# Reshaping a nanobody against a CopG family protein

A lone tryptophan sat on a helix in the binding site of the target, a ribbon-helix-helix protein of the CopG family from Stenotrophomonas. Its broad ring offered a nonpolar surface to the binder, a 125-residue nanobody. All structures were computer models, and all effects on binding were predicted from them rather than measured.

Target sequence: MTLTPKPPLTAVLPKVSLSSTLRQALAARARAAGVSESEAVRQWLTAYLARPQLLRSPVAGPRDDRLSPIQASRDLADRVRREAQRQHVSVAELIRRVVAFQVL

Starting nanobody: QVQLVESGGGSVQAGGSLRLSCAASGQTFLLNTMGWFRQAPGKEREGVAALRTVSGSTYYADSVKGRFTVSLDNAKNTVYLQMNSLKPEDTALYYCAADAFIPLEDFFSGSLAYWGQGTQVTVSA

In silico complex, binder last:
């Protein structure tokens, strides 16, 4: 196996507020996989954006917690922003939906 | 990137049992839904069984309910298909498949991202 160079993480995605329940589920999933929460979210977003489909309703629950800052490549950040615009949702809501789909 | 490799196929007489395995490697935490399809010669590929990796929930084709069981071993990143009470009409090439963003209920009709090469199951009368 050849190692693929990682793109530089020169951008930061917008802040994402979410429920502590959802944040804890993300943390557990990332820990089980042996990756950081930021890396898990980057990989899910990358996979999602390759074949985006509308994830349903807004993510329910209180906004009493938040993700740690998610650093990303400029390309990923631009793709996330464009897809959120296409779907008429905020970047934060797109990220919440992707996370909720993976952990609930 | 994810690779899926099936094993455990073979020949068996009707009424017999086989267990198929699908070993996943690579970015396996991306695999939200995993399962099995089959294709007999000259027929359309059809879904057989699937599970959601986070919850363990399962979904089965009507033709295999009660006879087949899908399960996951998280430690080994391996999905199994236990096939009991096999019939000649179960003869097919069995494929493992998976996806990150297809819900369980859409697994059989969805366009899935990851596929194995298939393993042959032959059931003699």

Numbering ran sequentially along each chain, with no antibody scheme. The tryptophan, target W44, touched binder F29 and L30 in CDR1 and binder F101 in CDR3. Binder N32 and R52 hydrogen-bonded to the backbone of the target's own F101, while binder D99 formed a salt bridge with target R51. Each step made swaps in the working design, the best nanobody so far.

## Step 1

F to G at position 101 with P to M at position 103, both in CDR3, was predicted to be strongly unfavorable. Binder F101 had nestled among target W44, A47, Y48, V98, F101 and Q102. Glycine offered only a backbone hydrogen bond to target Q53, and methionine lost proline's contact with target F101. Emptying that largely nonpolar pocket probably hurt.

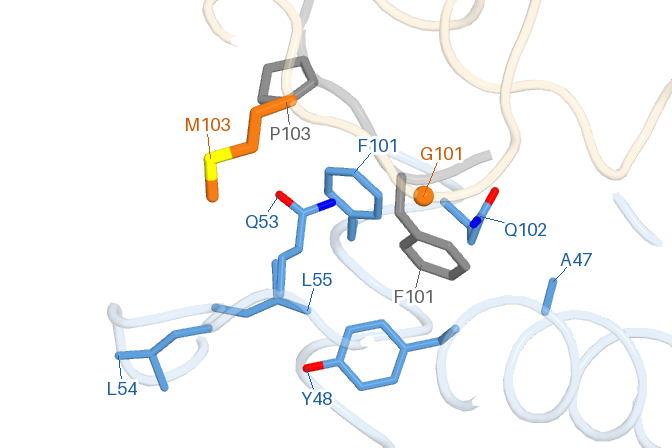
F to G at position 101 and P to M at position 103, with old side chains gray, new ones orange, and target residues including Y48 and F101 blue. Only one of the repeated predictions is pictured each time, with dashes for its possible hydrogen bonds; a bond that most other predictions lack is treated as absent in the text.

## Step 2

The short version for L to F at position 30, R to W at position 52 and S to P at position 111: likely much worse binding. No reliable complex emerged. All three original residues had touched the target, so the damage could not be assigned to one.

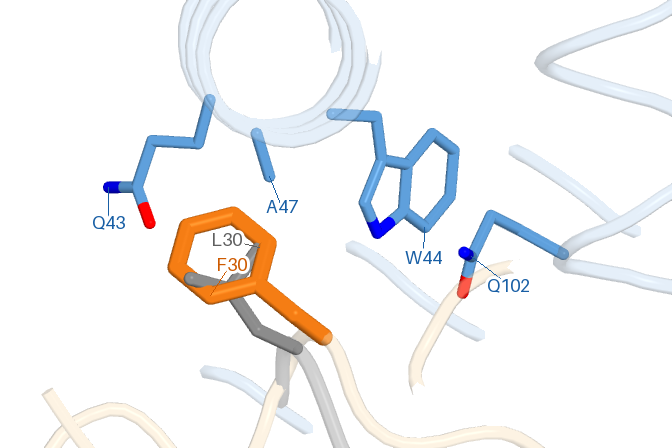
L to F at position 30, beside target Q43, W44 and A47.

## Step 3

Once R to V at position 52 and I to F at position 102 were introduced, the modelled interaction weakened. In CDR2, valine could not replace arginine's hydrogen bonds to the backbone of target F101 and L104, a plausible cost. Phenylalanine simply leaned on target Q53, as isoleucine had.

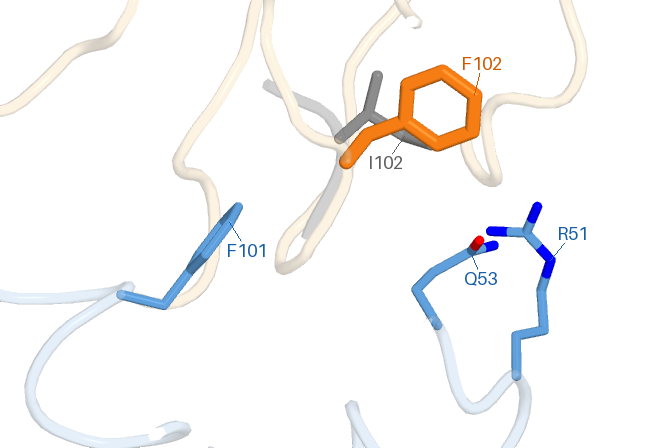
I to F at position 102, beside target R51, Q53 and F101.

## Step 4

After T to S at position 53, P to L at position 103 and S to K at position 111, predicted binding stayed about level. Binder residue 53 remained off the interface, and leucine kept proline's contact with target F101. Lysine retained the backbone hydrogen bond to target R51 but lost serine's side-chain bond. These swaps were not kept.

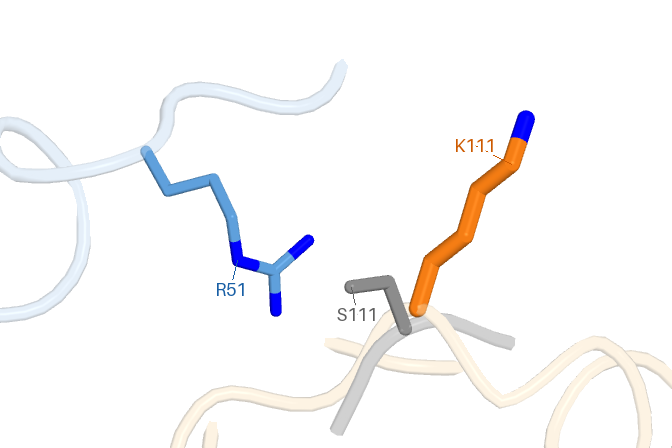
S to K at position 111, beside target R51.

## Step 5

The variant with R to E at position 52 and D to W at position 99 behaved in the model as a severely compromised binder. Its placement was uncertain, but tryptophan could not supply the negative charge that had paired with target R51, nor could glutamate donate arginine's hydrogen bonds.

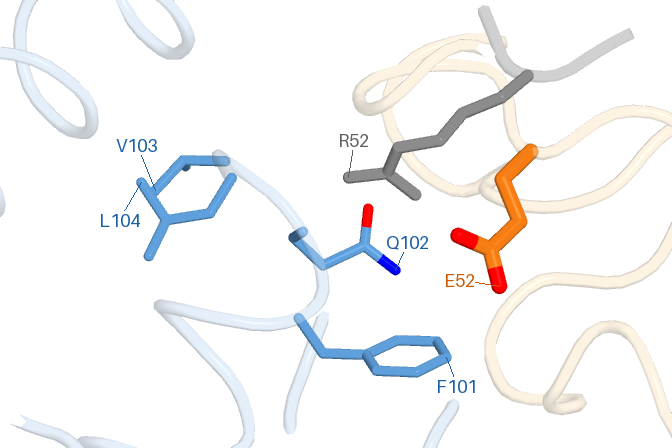
R to E at position 52, beside target F101 and L104.

## Step 6

F to Y at position 101 with L to I at position 112 was computed to be unfavorable. Tyrosine hydrogen-bonded to the backbone of target W44 but stopped packing against that residue, and binder N32 switched its hydrogen bond from target F101 to Q102. Binder residue 112 stayed peripheral. The pocket may have accommodated the added hydroxyl poorly.

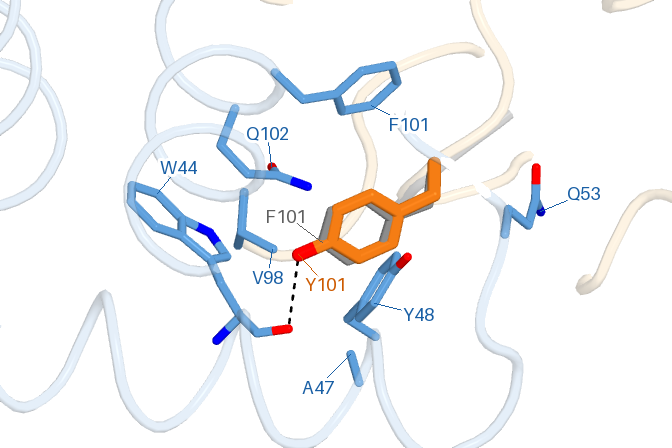
F to Y at position 101, among target W44, Y48 and V98.

## Step 7

In short, F to L at position 29 with A to I at position 100 likely worsened binding. Leucine lost the contact with target Q43, and binder F101 slipped off target W44. These losses perhaps outweighed the gains, which included isoleucine resting on target A47.

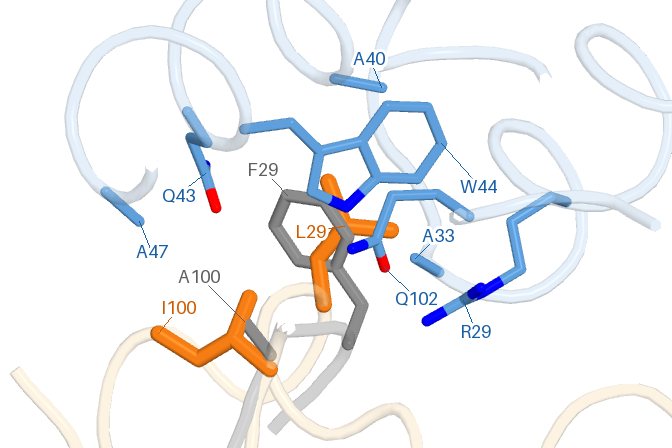
F to L at position 29 and A to I at position 100, beside target A40, W44 and A47.

## Step 8

With L to Q at position 30, N to R at position 32 and I to G at position 102 in place, the predicted interaction weakened. The new arginine bonded to the backbone of target F101 and L104, but binder R52 lost those same partners. Glutamine gave up target Q43 and W44, and glycine only grazed target Q53, suggesting a cost from thinner packing.

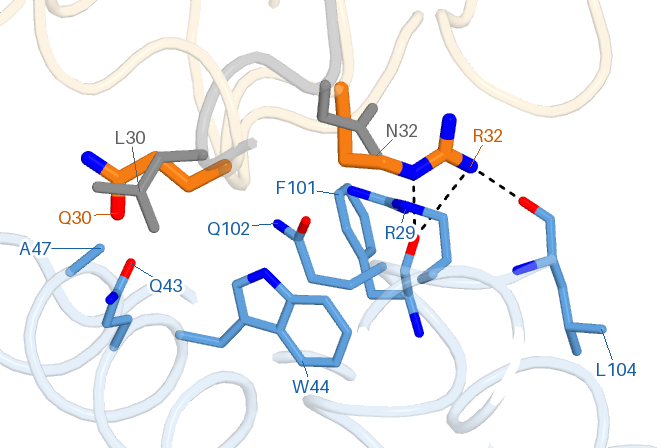
N to R at position 32 and L to Q at position 30, beside target W44, F101 and L104.

## Step 9

Per the model, binding after F to E at position 29 and N to S at position 32 fell steeply. Glutamate abandoned the ring's contacts with target A40, Q43 and W44, while the shorter serine lost the hydrogen bond to target F101. A carboxylate probably suited the nonpolar patch poorly.

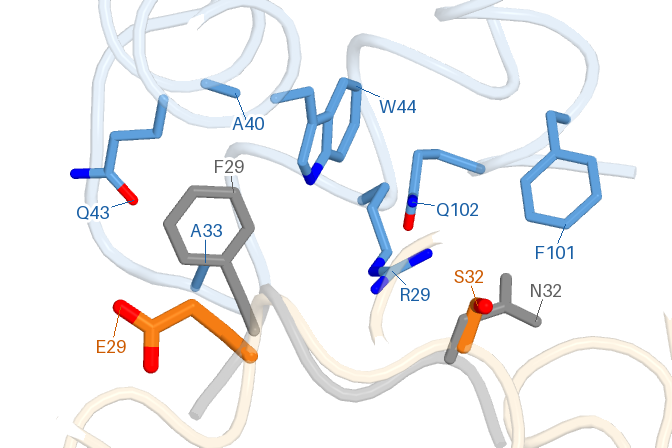
F to E at position 29 and N to S at position 32, beside target A40, W44 and F101.

## Step 10

The variant carrying F to E at position 101, I to L at position 102 and L to W at position 112 was modelled as a far poorer binder. It yielded no trustworthy contacts, though burying a charge in the target's aromatic pocket would be expected to cost dearly. The starting nanobody remained the working design.

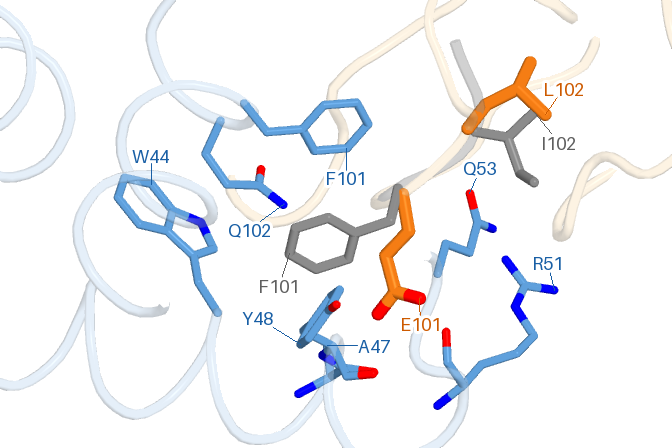
F to E at position 101 and I to L at position 102, beside target W44, Y48 and Q53.

## Step 11

F to Y at position 29 with A to T at position 113 was predicted to be favorable, and both entered the working design. Tyrosine preserved the ring's packing, reached target V35 and added a backbone hydrogen bond to target W44. In CDR3, threonine hydrogen-bonded to target R51, which alanine had only brushed. Either swap could have supplied the gain.

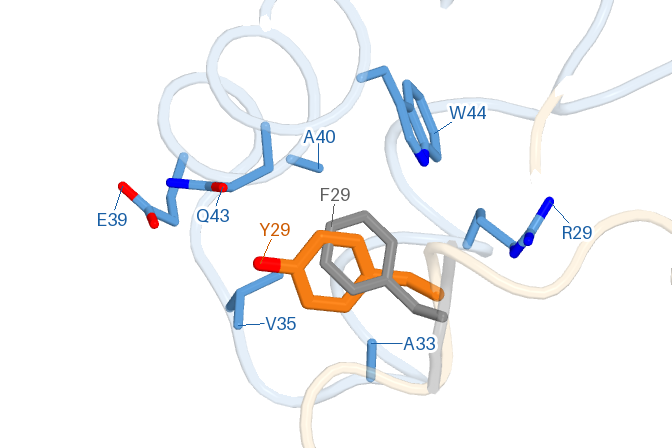
F to Y at position 29, among target A33, V35, A40 and W44.

## Step 12

The verdict on Y to F at position 29, L to Y at position 31 and S to T at position 111: likely worse binding. Phenylalanine lost contact with target V35 and A40, while the other swaps left their contacts unchanged. This supported a preference for tyrosine at position 29 without isolating it.

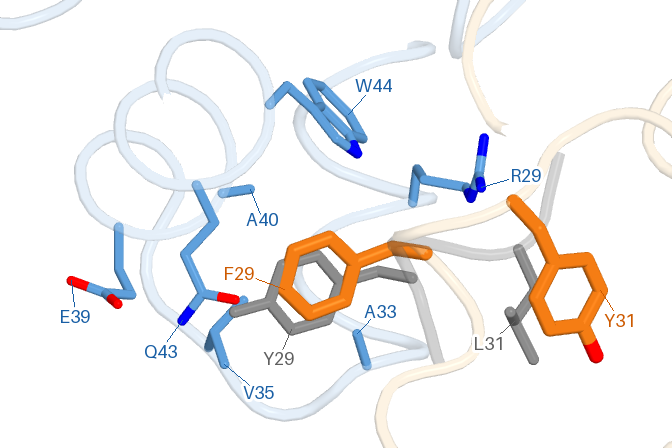
Y to F at position 29 and L to Y at position 31, beside target R29, V35 and A40.

## Step 13

Once N to K at position 32 and P to L at position 103 were introduced, the computed interaction strengthened, and both were kept. Asparagine had bonded only to the backbone of target F101, whereas lysine also reached that of target Q102 and L104. Its long, flexible donor apparently suited this chain end, despite the like charge of target R29 nearby. Leucine maintained packing against target F101. At target L104, binder V54 gained a contact and binder R52 lost its bond.

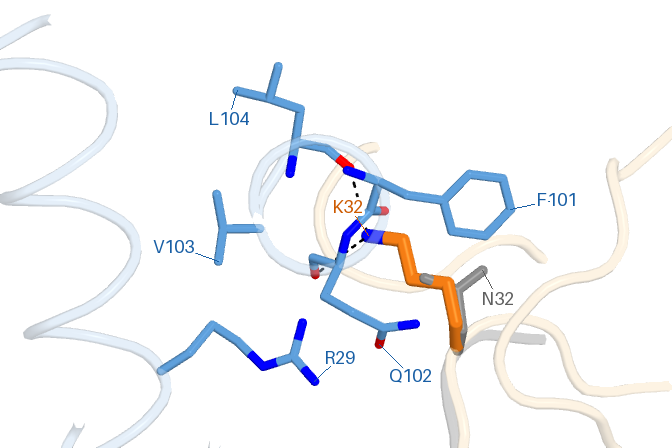
N to K at position 32, beside target R29, F101, Q102 and L104.

## Step 14

After L to V at position 30 and S to P at position 55, modelled binding dropped sharply. Valine still touched target Q43 and W44, but neighboring binder Y29 lost its packing against target A40 and W44. Proline made no lasting contact and may have distorted CDR2, where binder R52 changed partners.

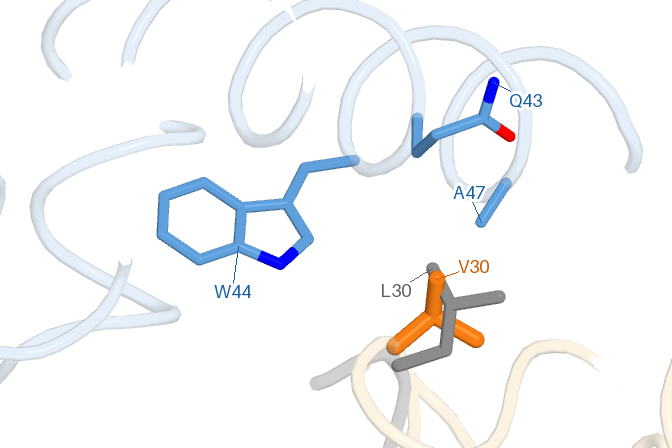
L to V at position 30, beside target Q43, W44 and A47.

## Step 15

The variant with F to W at position 107, F to E at position 108 and S to K at position 111 behaved as an improved binder in the prediction and became the working design. The contacts did not explain why. Binder residues 107 and 108 had no consistent target partner before or after, and lysine kept serine's backbone hydrogen bond to target R51.

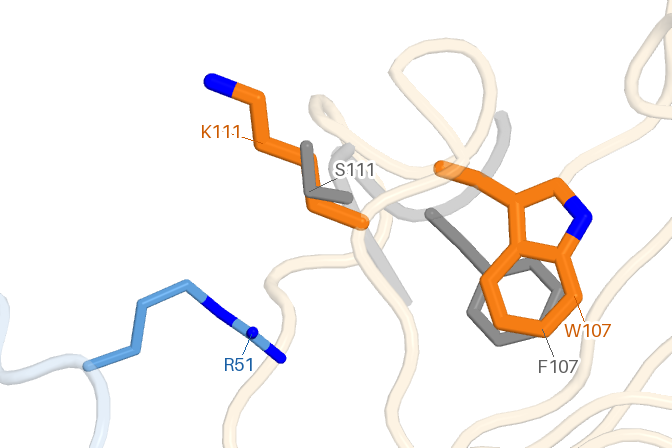
S to K at position 111 and F to W at position 107, with target R51.

## Step 16

In brief, K to I at position 32, A to F at position 100 and L to E at position 112 likely made binding much worse. The nanobody could not be placed reliably. Isoleucine lacked lysine's hydrogen-bonding tip, and phenylalanine may have crowded the area around target Q102.

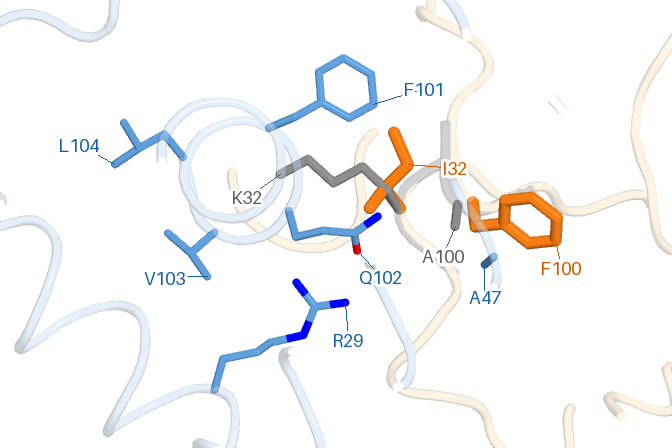
K to I at position 32 and A to F at position 100, beside target A47, F101 and Q102.

## Step 17

When D to L at position 99 and F to V at position 101 went in, the predicted interaction weakened greatly. No dependable structure resulted, but the swaps removed both the charge facing target R51 and the ring filling the pocket, and either loss could have mattered.

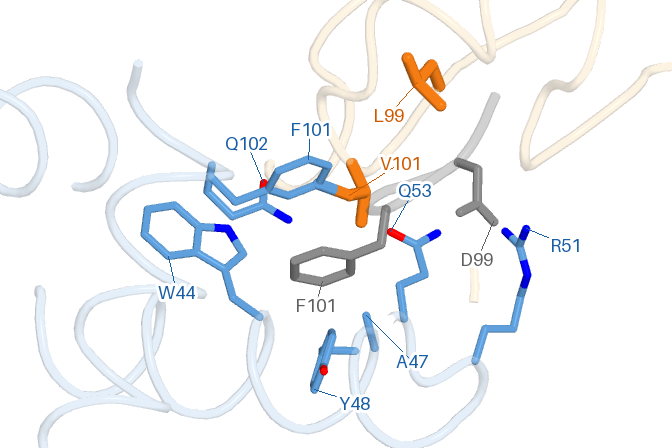
F to V at position 101 and D to L at position 99, beside target W44, Y48 and R51.

## What the target wanted

The best design combined the swaps from steps 11, 13 and 15. It was predicted to bind far better than the start, with a confidently modelled interface.

Final nanobody: QVQLVESGGGSVQAGGSLRLSCAASGQTYLLKTMGWFRQAPGKEREGVAALRTVSGSTYYADSVKGRFTVSLDNAKNTVYLQMNSLKPEDTALYYCAADAFILLEDWESGKLTYWGQGTQVTVSA

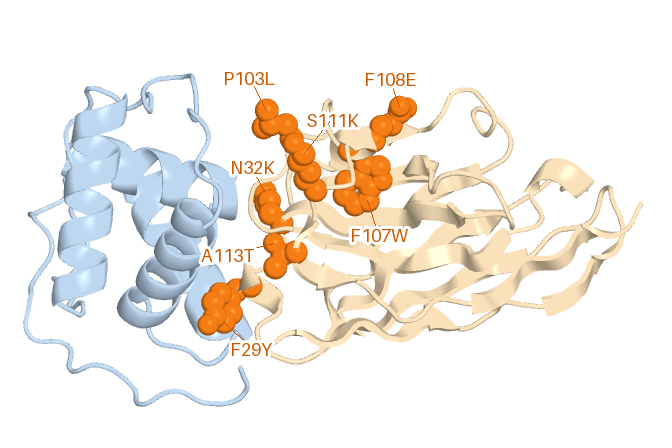
The final complex, with the target pale blue, the binder pale orange and side chains changed from the start as orange spheres.

The predictions favored two aromatic anchors around target W44: tyrosine at binder position 29 and phenylalanine at 101. They also favored long hydrogen-bond donors, binder K32 and R52, against the target's C-terminal backbone. Target R51 was best served by the negative charge of binder D99, the hydroxyl of T113 and the backbone of residue 111. Binder L30, V54 and L103 added nonpolar packing, and A100 stayed small.

Designs fared worse in the model when they shrank or charged either anchor, added a hydroxyl at binder position 101, or replaced binder L30, R52, D99 or A100. Because swaps always came in groups, each of these preferences remained an inference.